The target is an aminoglycoside phosphotransferase domain-containing protein from Streptosporangiales.

Target sequence: MFAVTVQEEIPLLGGDVTDGVVRVGDTVRRPVRPSTRSVHALLRHLEEAGFDGAPRVVGLDAQGREILTYVDGDSAAMPLAAYATTDESLAALAKLLRRFHDASASFVPPPQAVWEAGSNDDAVPEVIGHCDVNLDNVIFRDGLPAALIDFDLARPTTRLFDVVTTLRHWAPIADPLDLDPLQRSLEVGPRLRLFCDAYGLAPRERRRLLDLARLRFDRSYHVMRTRATTTGGGWARMWAGGAGARIRRACAWLETNQDELHAHLI

Starting binder sequence: GDMWDKFMNSVLDDLWDALDGDDDEDDAGLSDDQLNAKLEEFMFRMLAKKAKFMTPEEVEDVKRRIDELFA

Here is the predicted structure of the unmutated complex.
């Protein structure tokens, strides 16, 4: 090249606090993690399988950051947007997740693949799941889910585990005290059924769904309480400052409501 | 709540998705200081993701409160 053009980096996540993620033209640059190469292999596979709801891998830049395509659209988080709480958006999310899982199911990970550790199902994995389909990680176009982003927590799991993780945020499965006002009026039972129908979840998986949700909450409660009492420091201060009460409320809410919610699934 | 409460709710939601149930986790053998450093790093990554929904003043307040948790 006769002259080197320095393309401007625009902080994607705002201000001086967020220097780790930047937009450069139609791409984003992100710090790499030990799992980044494995996630790139998955993302390349999703492209080849024809799944159009994920970022594409461009490569690495000169500084060693990953380069992904920028996914056009809007995140519906903070504040939660009303279009993200509709039955139509929930059904569309279920279908998007199903198409992702179907494309992921044919992926053969490299022998040396590295994935982030995290909560999981005890059953044999079926897919590489996203494992973090929260309100931030779904991109909307025209008021409907169009893509998943941020695959940093992707790992081998069951379809059901990824469904449970998604429903925790989107049904939602949480104590109303801890919900955004727009979510407090949602009828969770019918929404669980709607999602399962739109995803095409099998009857045997529906029967396990809420037991798996309880298992996740119980395991998370155990880990967090143990770190608060034995590790101390920030874990202890976070727990005492409200995290403990919040997870106990979630556990109690699910225990109280599980039979009613389950009746919608069978 | 203020922005800190909303931020902490988001952190807890994502921790629930990220935490291993103690089986074969990468955290085995880590010291208390290392486990606290991992949590602090996680919270700053969350702040980086959420900053676009915050004023500069709110970002600085959240940053200060994270620092206080790990002081």

All structures and effects on binding described here are computational predictions, not measurements.

## Candidate 1: p.Asp32Pro

The change p.Asp32Pro is predicted to reduce binding relative to the starting design, which serves as the first reference. Binder Asp32, in helix 2, rests against target Thr231. With proline, the binder cannot be placed reliably, perhaps because the rigid ring disturbs the local backbone.

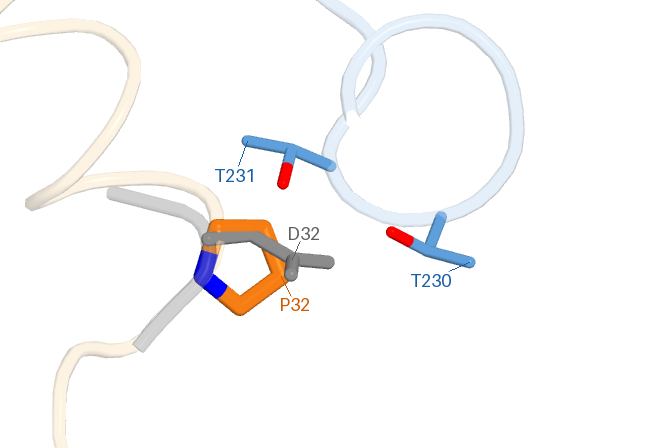
Close-up of p.Asp32Pro with target Thr230 and Thr231, showing the old side chain in gray, the new one in orange and target residues in blue. Throughout, dashed lines are the polar contacts of just the one model drawn; the text counts only contacts that most of the models share.

## Candidate 2: p.Asn9Asp

For the binder carrying p.Asn9Asp, modelled association is disfavored relative to the reference. Binder Asn9, in helix 1, hydrogen-bonds to target Arg246. Aspartate could in principle pair with that arginine, but the variant's placement is too uncertain for contacts to explain the result.

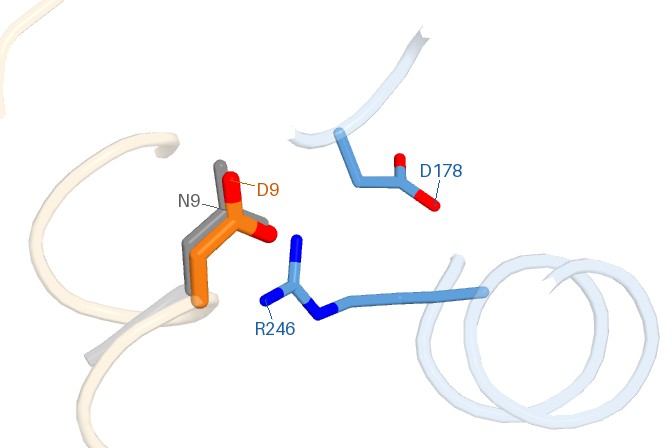
The p.Asn9Asp variant overlaid on the earlier design's pose, with target Asp178 and Arg246.

## Candidate 3: p.Ala51Trp

Calculations indicate that p.Ala51Trp is roughly neutral toward complex formation. Binder Ala51, in helix 2, only grazes target Leu13 and Gly14. The variant sits differently on the target, and its tryptophan finds no consistent partner. Alanine is retained.

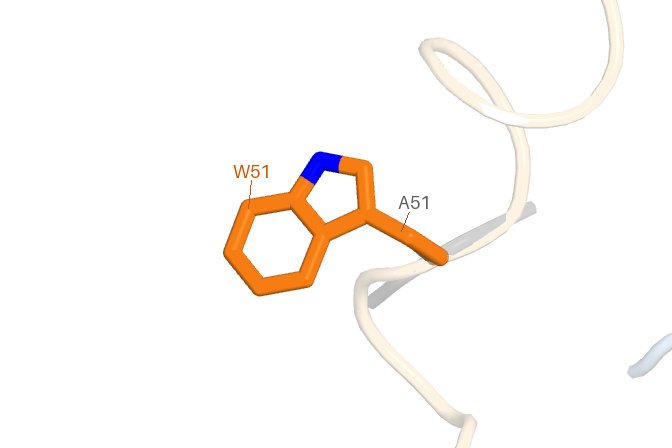
Close-up of p.Ala51Trp, with the old binder overlaid on the new pose.

## Candidate 4: p.Lys49Arg

The predicted effect of p.Lys49Arg is weaker binding. Binder Lys49, in helix 2, forms a salt bridge with target Asp150. Arginine preserves the charge yet yields no dependable arrangement of the complex, suggesting that its broader guanidinium group fits this site less well.

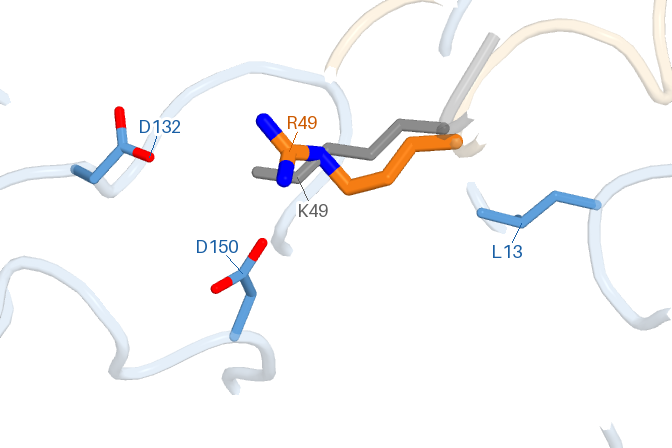
The p.Lys49Arg variant overlaid on the earlier design's pose, with target Leu13, Asp132 and Asp150.

## Candidate 5: p.Lys52Ala

With p.Lys52Ala, computed association is on par with the reference. Lys52, in a binder loop, brushes target Leu12 and Leu13. Alanine settles against target Leu13, and binder Leu35 gains contact with target Arg227. The lysine appears dispensable, but the change is not kept.

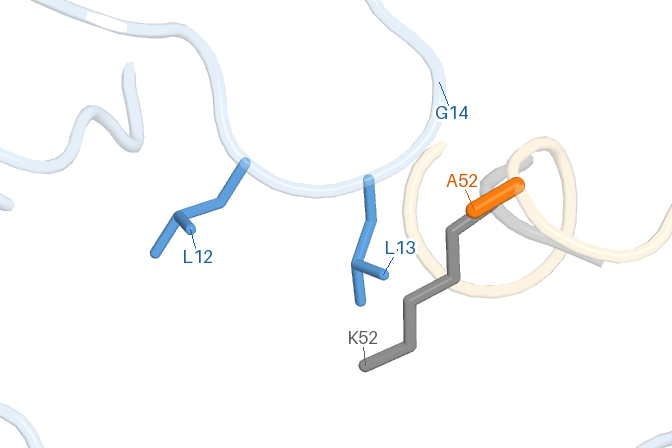
Close-up of p.Lys52Ala with target Leu12, Leu13 and Gly14.

## Candidate 6: p.Met8Phe

Calculations indicate that p.Met8Phe disfavors complex formation. Binder Met8, in helix 1, lies against target Met238, whereas the phenylalanine variant has no well-defined position on the target. A flexible chain may adapt to this surface better than a rigid ring.

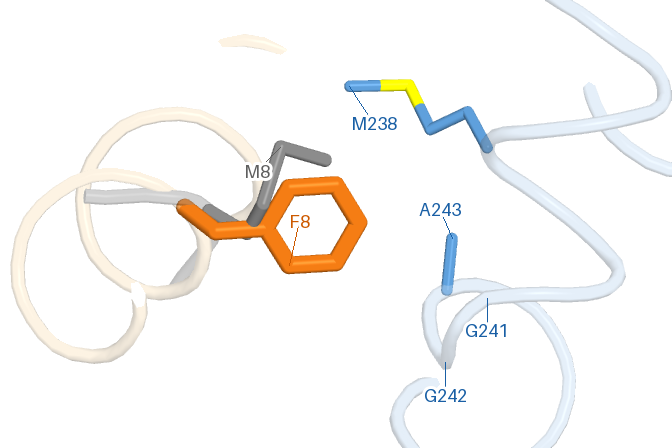
Close-up of p.Met8Phe with target Met238, Gly241, Gly242 and Ala243.

## Candidate 7: p.Leu39Val

The change p.Leu39Val is predicted to leave binding about the same. Binder Leu39, in helix 2, makes hydrophobic contact with target Trp235 and Met238. The shorter valine has no lasting contact and the binder docks differently, so the tie says little about the original packing. The starting design remains the reference.

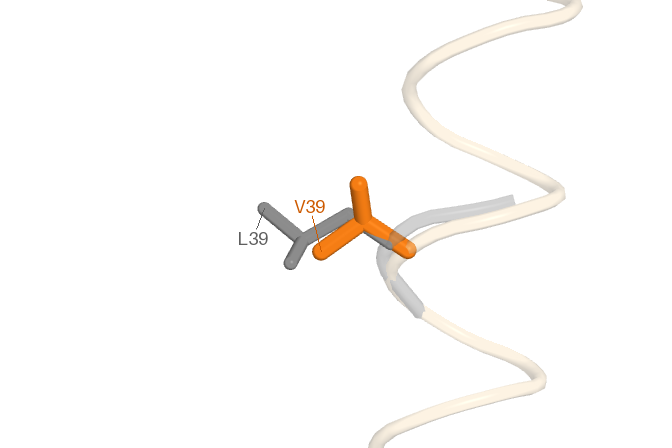
Close-up of p.Leu39Val, with the old binder overlaid on the new pose.

## Candidate 8: p.Asp14Thr

For the binder carrying p.Asp14Thr, predicted association is strongly favored over the reference. Binder Asp14, in helix 1, hydrogen-bonds to target Asn134 but places its negative charge beside target Asp132. Uncharged threonine only skims these residues and target Leu153, so relief of repulsion is the likely benefit.

Elsewhere, binder Leu35 and Phe53 gain contact with target Arg227 and Ser75, respectively, while binder Asp17 loses a backbone hydrogen bond to target Ser119. This candidate becomes the reference.

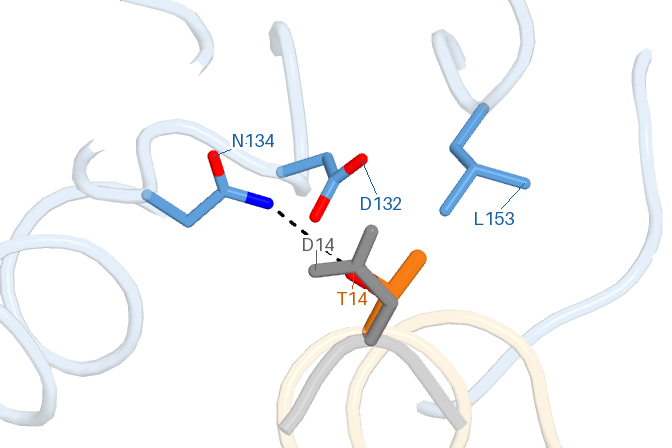
Close-up of p.Asp14Thr with target Asp132, Asn134 and Leu153.

## Candidate 9: p.Ala48Tyr

In the calculations, p.Ala48Tyr disfavors complex formation relative to the new reference. Binder Ala48, in helix 2, sits against target Leu13. Tyrosine meets target Asp19 instead, and the salt bridge from binder Asp13 to target Arg168 disappears. The added bulk may shift the binder enough to disturb helix 1.

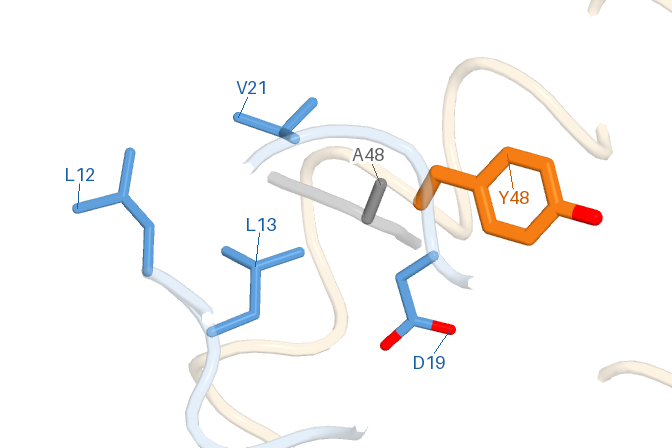
Close-up of p.Ala48Tyr with target Leu12, Leu13, Asp19 and Val21.

## Candidate 10: p.Asp13Asn

The prediction for p.Asp13Asn is essentially unchanged binding. Binder Asp13, in helix 1, forms salt bridges with target Arg168 and Arg246, makes a backbone hydrogen bond to the former and leans on target His169. Asparagine keeps only the histidine contact, suggesting that the charge adds little overall. Aspartate is retained.

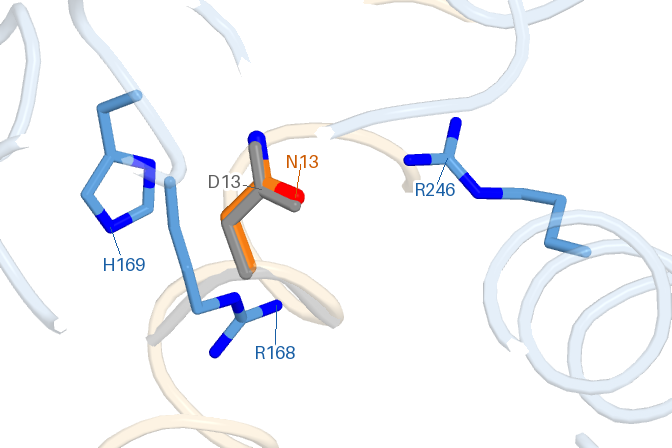
Close-up of p.Asp13Asn with target Arg168, His169 and Arg246.

## Candidate 11: p.Trp16Glu

With p.Trp16Glu, modelled association is favored over the reference. Binder Trp16, in helix 1, nestles among target Arg168, Phe217, Ser220, Ile247 and Ala250. Glutamate exchanges much of this packing for salt bridges with target Arg168, Arg216 and Arg246. The arginine-rich site appears to suit a carboxylate better than an aromatic ring.

Nearby, target Arg168 loses its backbone hydrogen bond with binder Asp13 and its salt bridge with binder Asp17. The latter gains contact with target Asp132 and a backbone hydrogen bond to target Ser119. The change is carried forward alongside p.Asp14Thr.

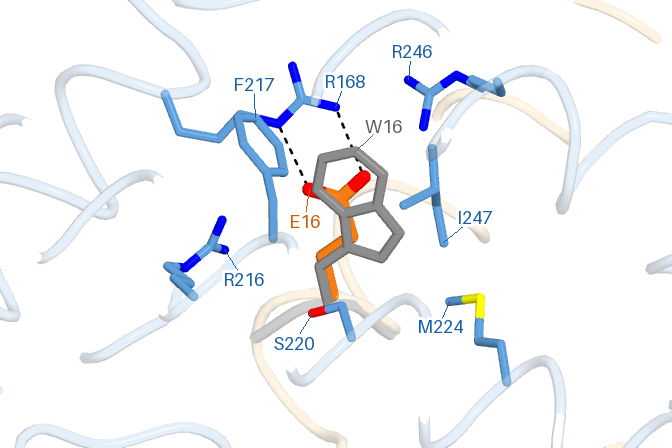
Close-up of p.Trp16Glu with target residues including Arg168, Arg216, Phe217 and Arg246.

## Candidate 12: p.Ala18Lys

Calculations indicate that p.Ala18Lys favors complex formation. Binder Ala18, at the end of helix 1, touches target Leu153. Lysine keeps that contact and adds a salt bridge to target Glu116, which plausibly outweighs the like charge of nearby target Arg33. Backbone hydrogen bonding with target Ser119 passes from binder Asp17 and Leu19 to Lys18, and binder Asp26 loses contact with target Ala117. The change joins the reference.

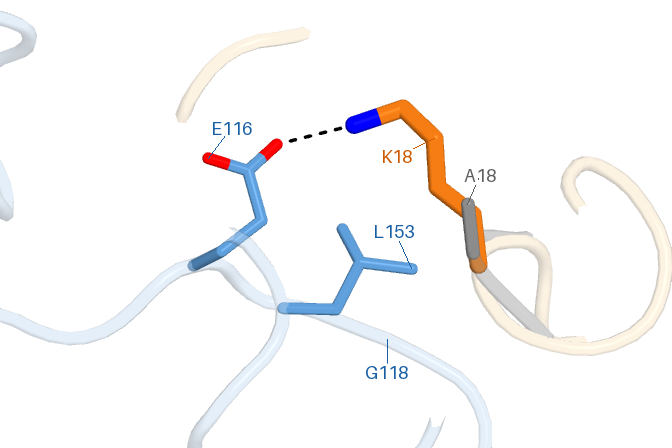
Close-up of p.Ala18Lys with target Glu116, Gly118 and Leu153.

## Candidate 13: p.Asn9Asp

On the updated reference, p.Asn9Asp is predicted to make little difference to binding and is not adopted. A salt bridge replaces the hydrogen bond to target Arg246. The same change is unfavorable in the starting design, so its effect seems to depend on the surrounding sequence, with no advantage in either setting.

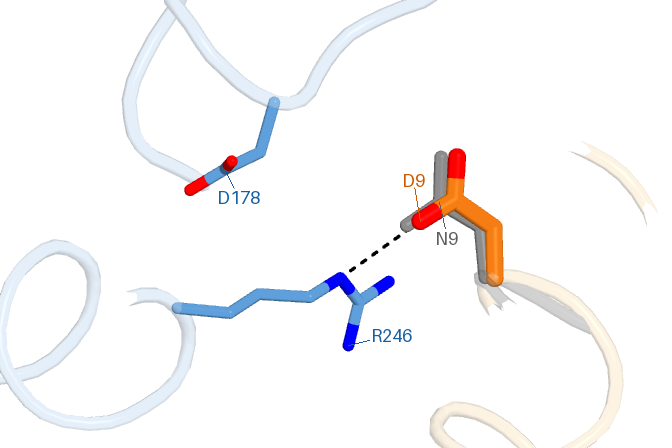
Close-up of p.Asn9Asp with target Asp178 and Arg246.

## Candidate 14: p.Ala51Asp

For the binder carrying p.Ala51Asp, computed association is disfavored relative to the reference. Binder Ala51 now rests on target Leu12, whereas aspartate holds no stable contact. New packing of binder Asp17 against target Thr165 and His169 does not compensate, nor does separation of binder Asp26 from like-charged target Glu116. Since tryptophan is tolerated in candidate 3, albeit in another pose, the cost may lie in placing charge beside a nonpolar patch.

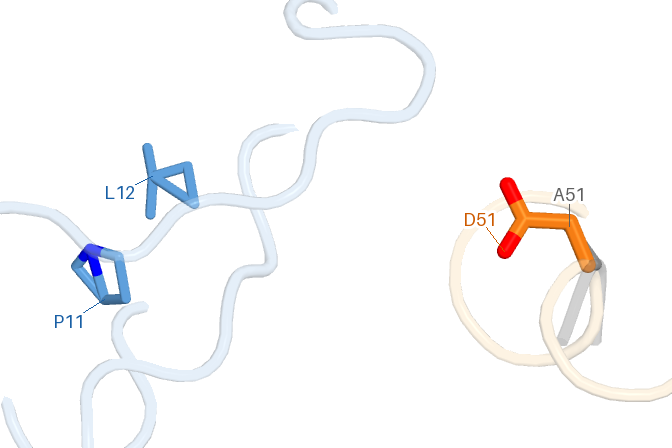
Close-up of p.Ala51Asp with target Pro11 and Leu12.

## Candidate 15: p.Asp13Thr

The change p.Asp13Thr is predicted to reduce binding. In this reference, binder Asp13 lies against target His169 and pairs with target Arg246; threonine scarcely reaches either. Binder Thr14 also loses a hydrogen bond it now makes to target Asn134, although binder Leu15 and Phe53 gain contact with target Trp235 and Ala77, respectively. Because asparagine keeps the histidine contact and is tolerated in an earlier reference, shape may matter more than charge here.

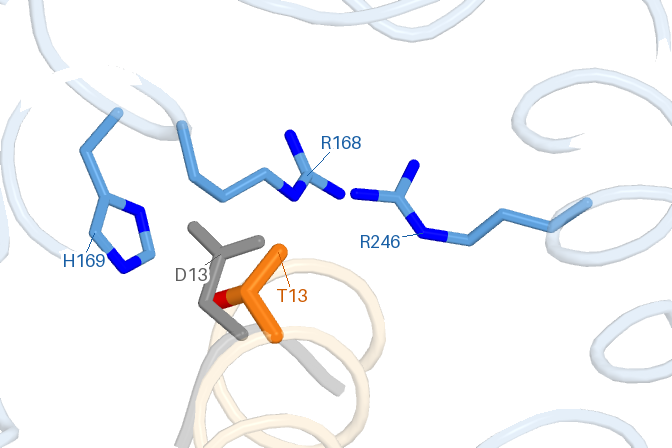
Close-up of p.Asp13Thr with target Arg168, His169 and Arg246.

## Final design and target preferences

The best design carries p.Asp14Thr + p.Trp16Glu + p.Ala18Lys. Its interface is modelled with confidence, and its predicted binding is far better than that of the starting design.

Final binder sequence: GDMWDKFMNSVLDTLEDKLDGDDDEDDAGLSDDQLNAKLEEFMFRMLAKKAKFMTPEEVEDVKRRIDELFA

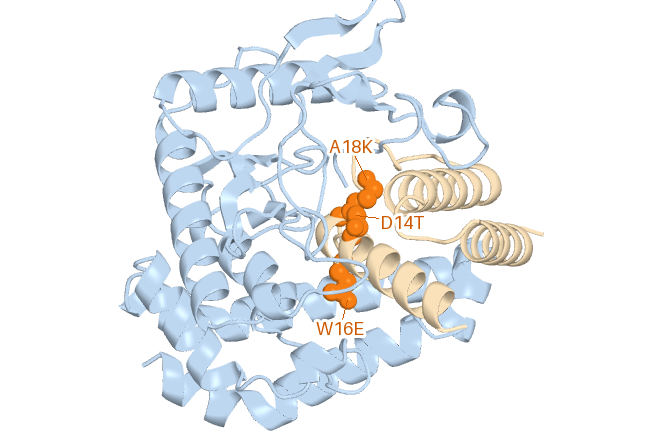
The whole final complex, with the target in pale blue, the binder in pale orange and side chains that differ from the start as orange spheres.

The predictions chiefly favor matching helix 1 to the target's local charges: a small uncharged residue at binder position 14 beside target Asp132, a carboxylate at 16 among target Arg168, Arg216 and Arg246, and lysine at 18 within reach of target Glu116. Position 13 suits aspartate or asparagine against target His169.

Around these positions, the modelled interface uses nonpolar binder Met8, Leu12, Leu15, Leu19 and Leu39 to cover the target surface around Met224, Trp235 and Met238. Binder Asn36 hydrogen-bonds to the target backbone there, while binder Lys49 and Lys50 pair with target Asp150 and Asp136, respectively.

The predictions disfavor aspartate at binder positions 14 and 51, phenylalanine at 8, threonine at 13, proline at 32, tyrosine at 48 and arginine at 49. Aspartate at 9 is neutral at best, so an added salt bridge does not by itself improve predicted binding.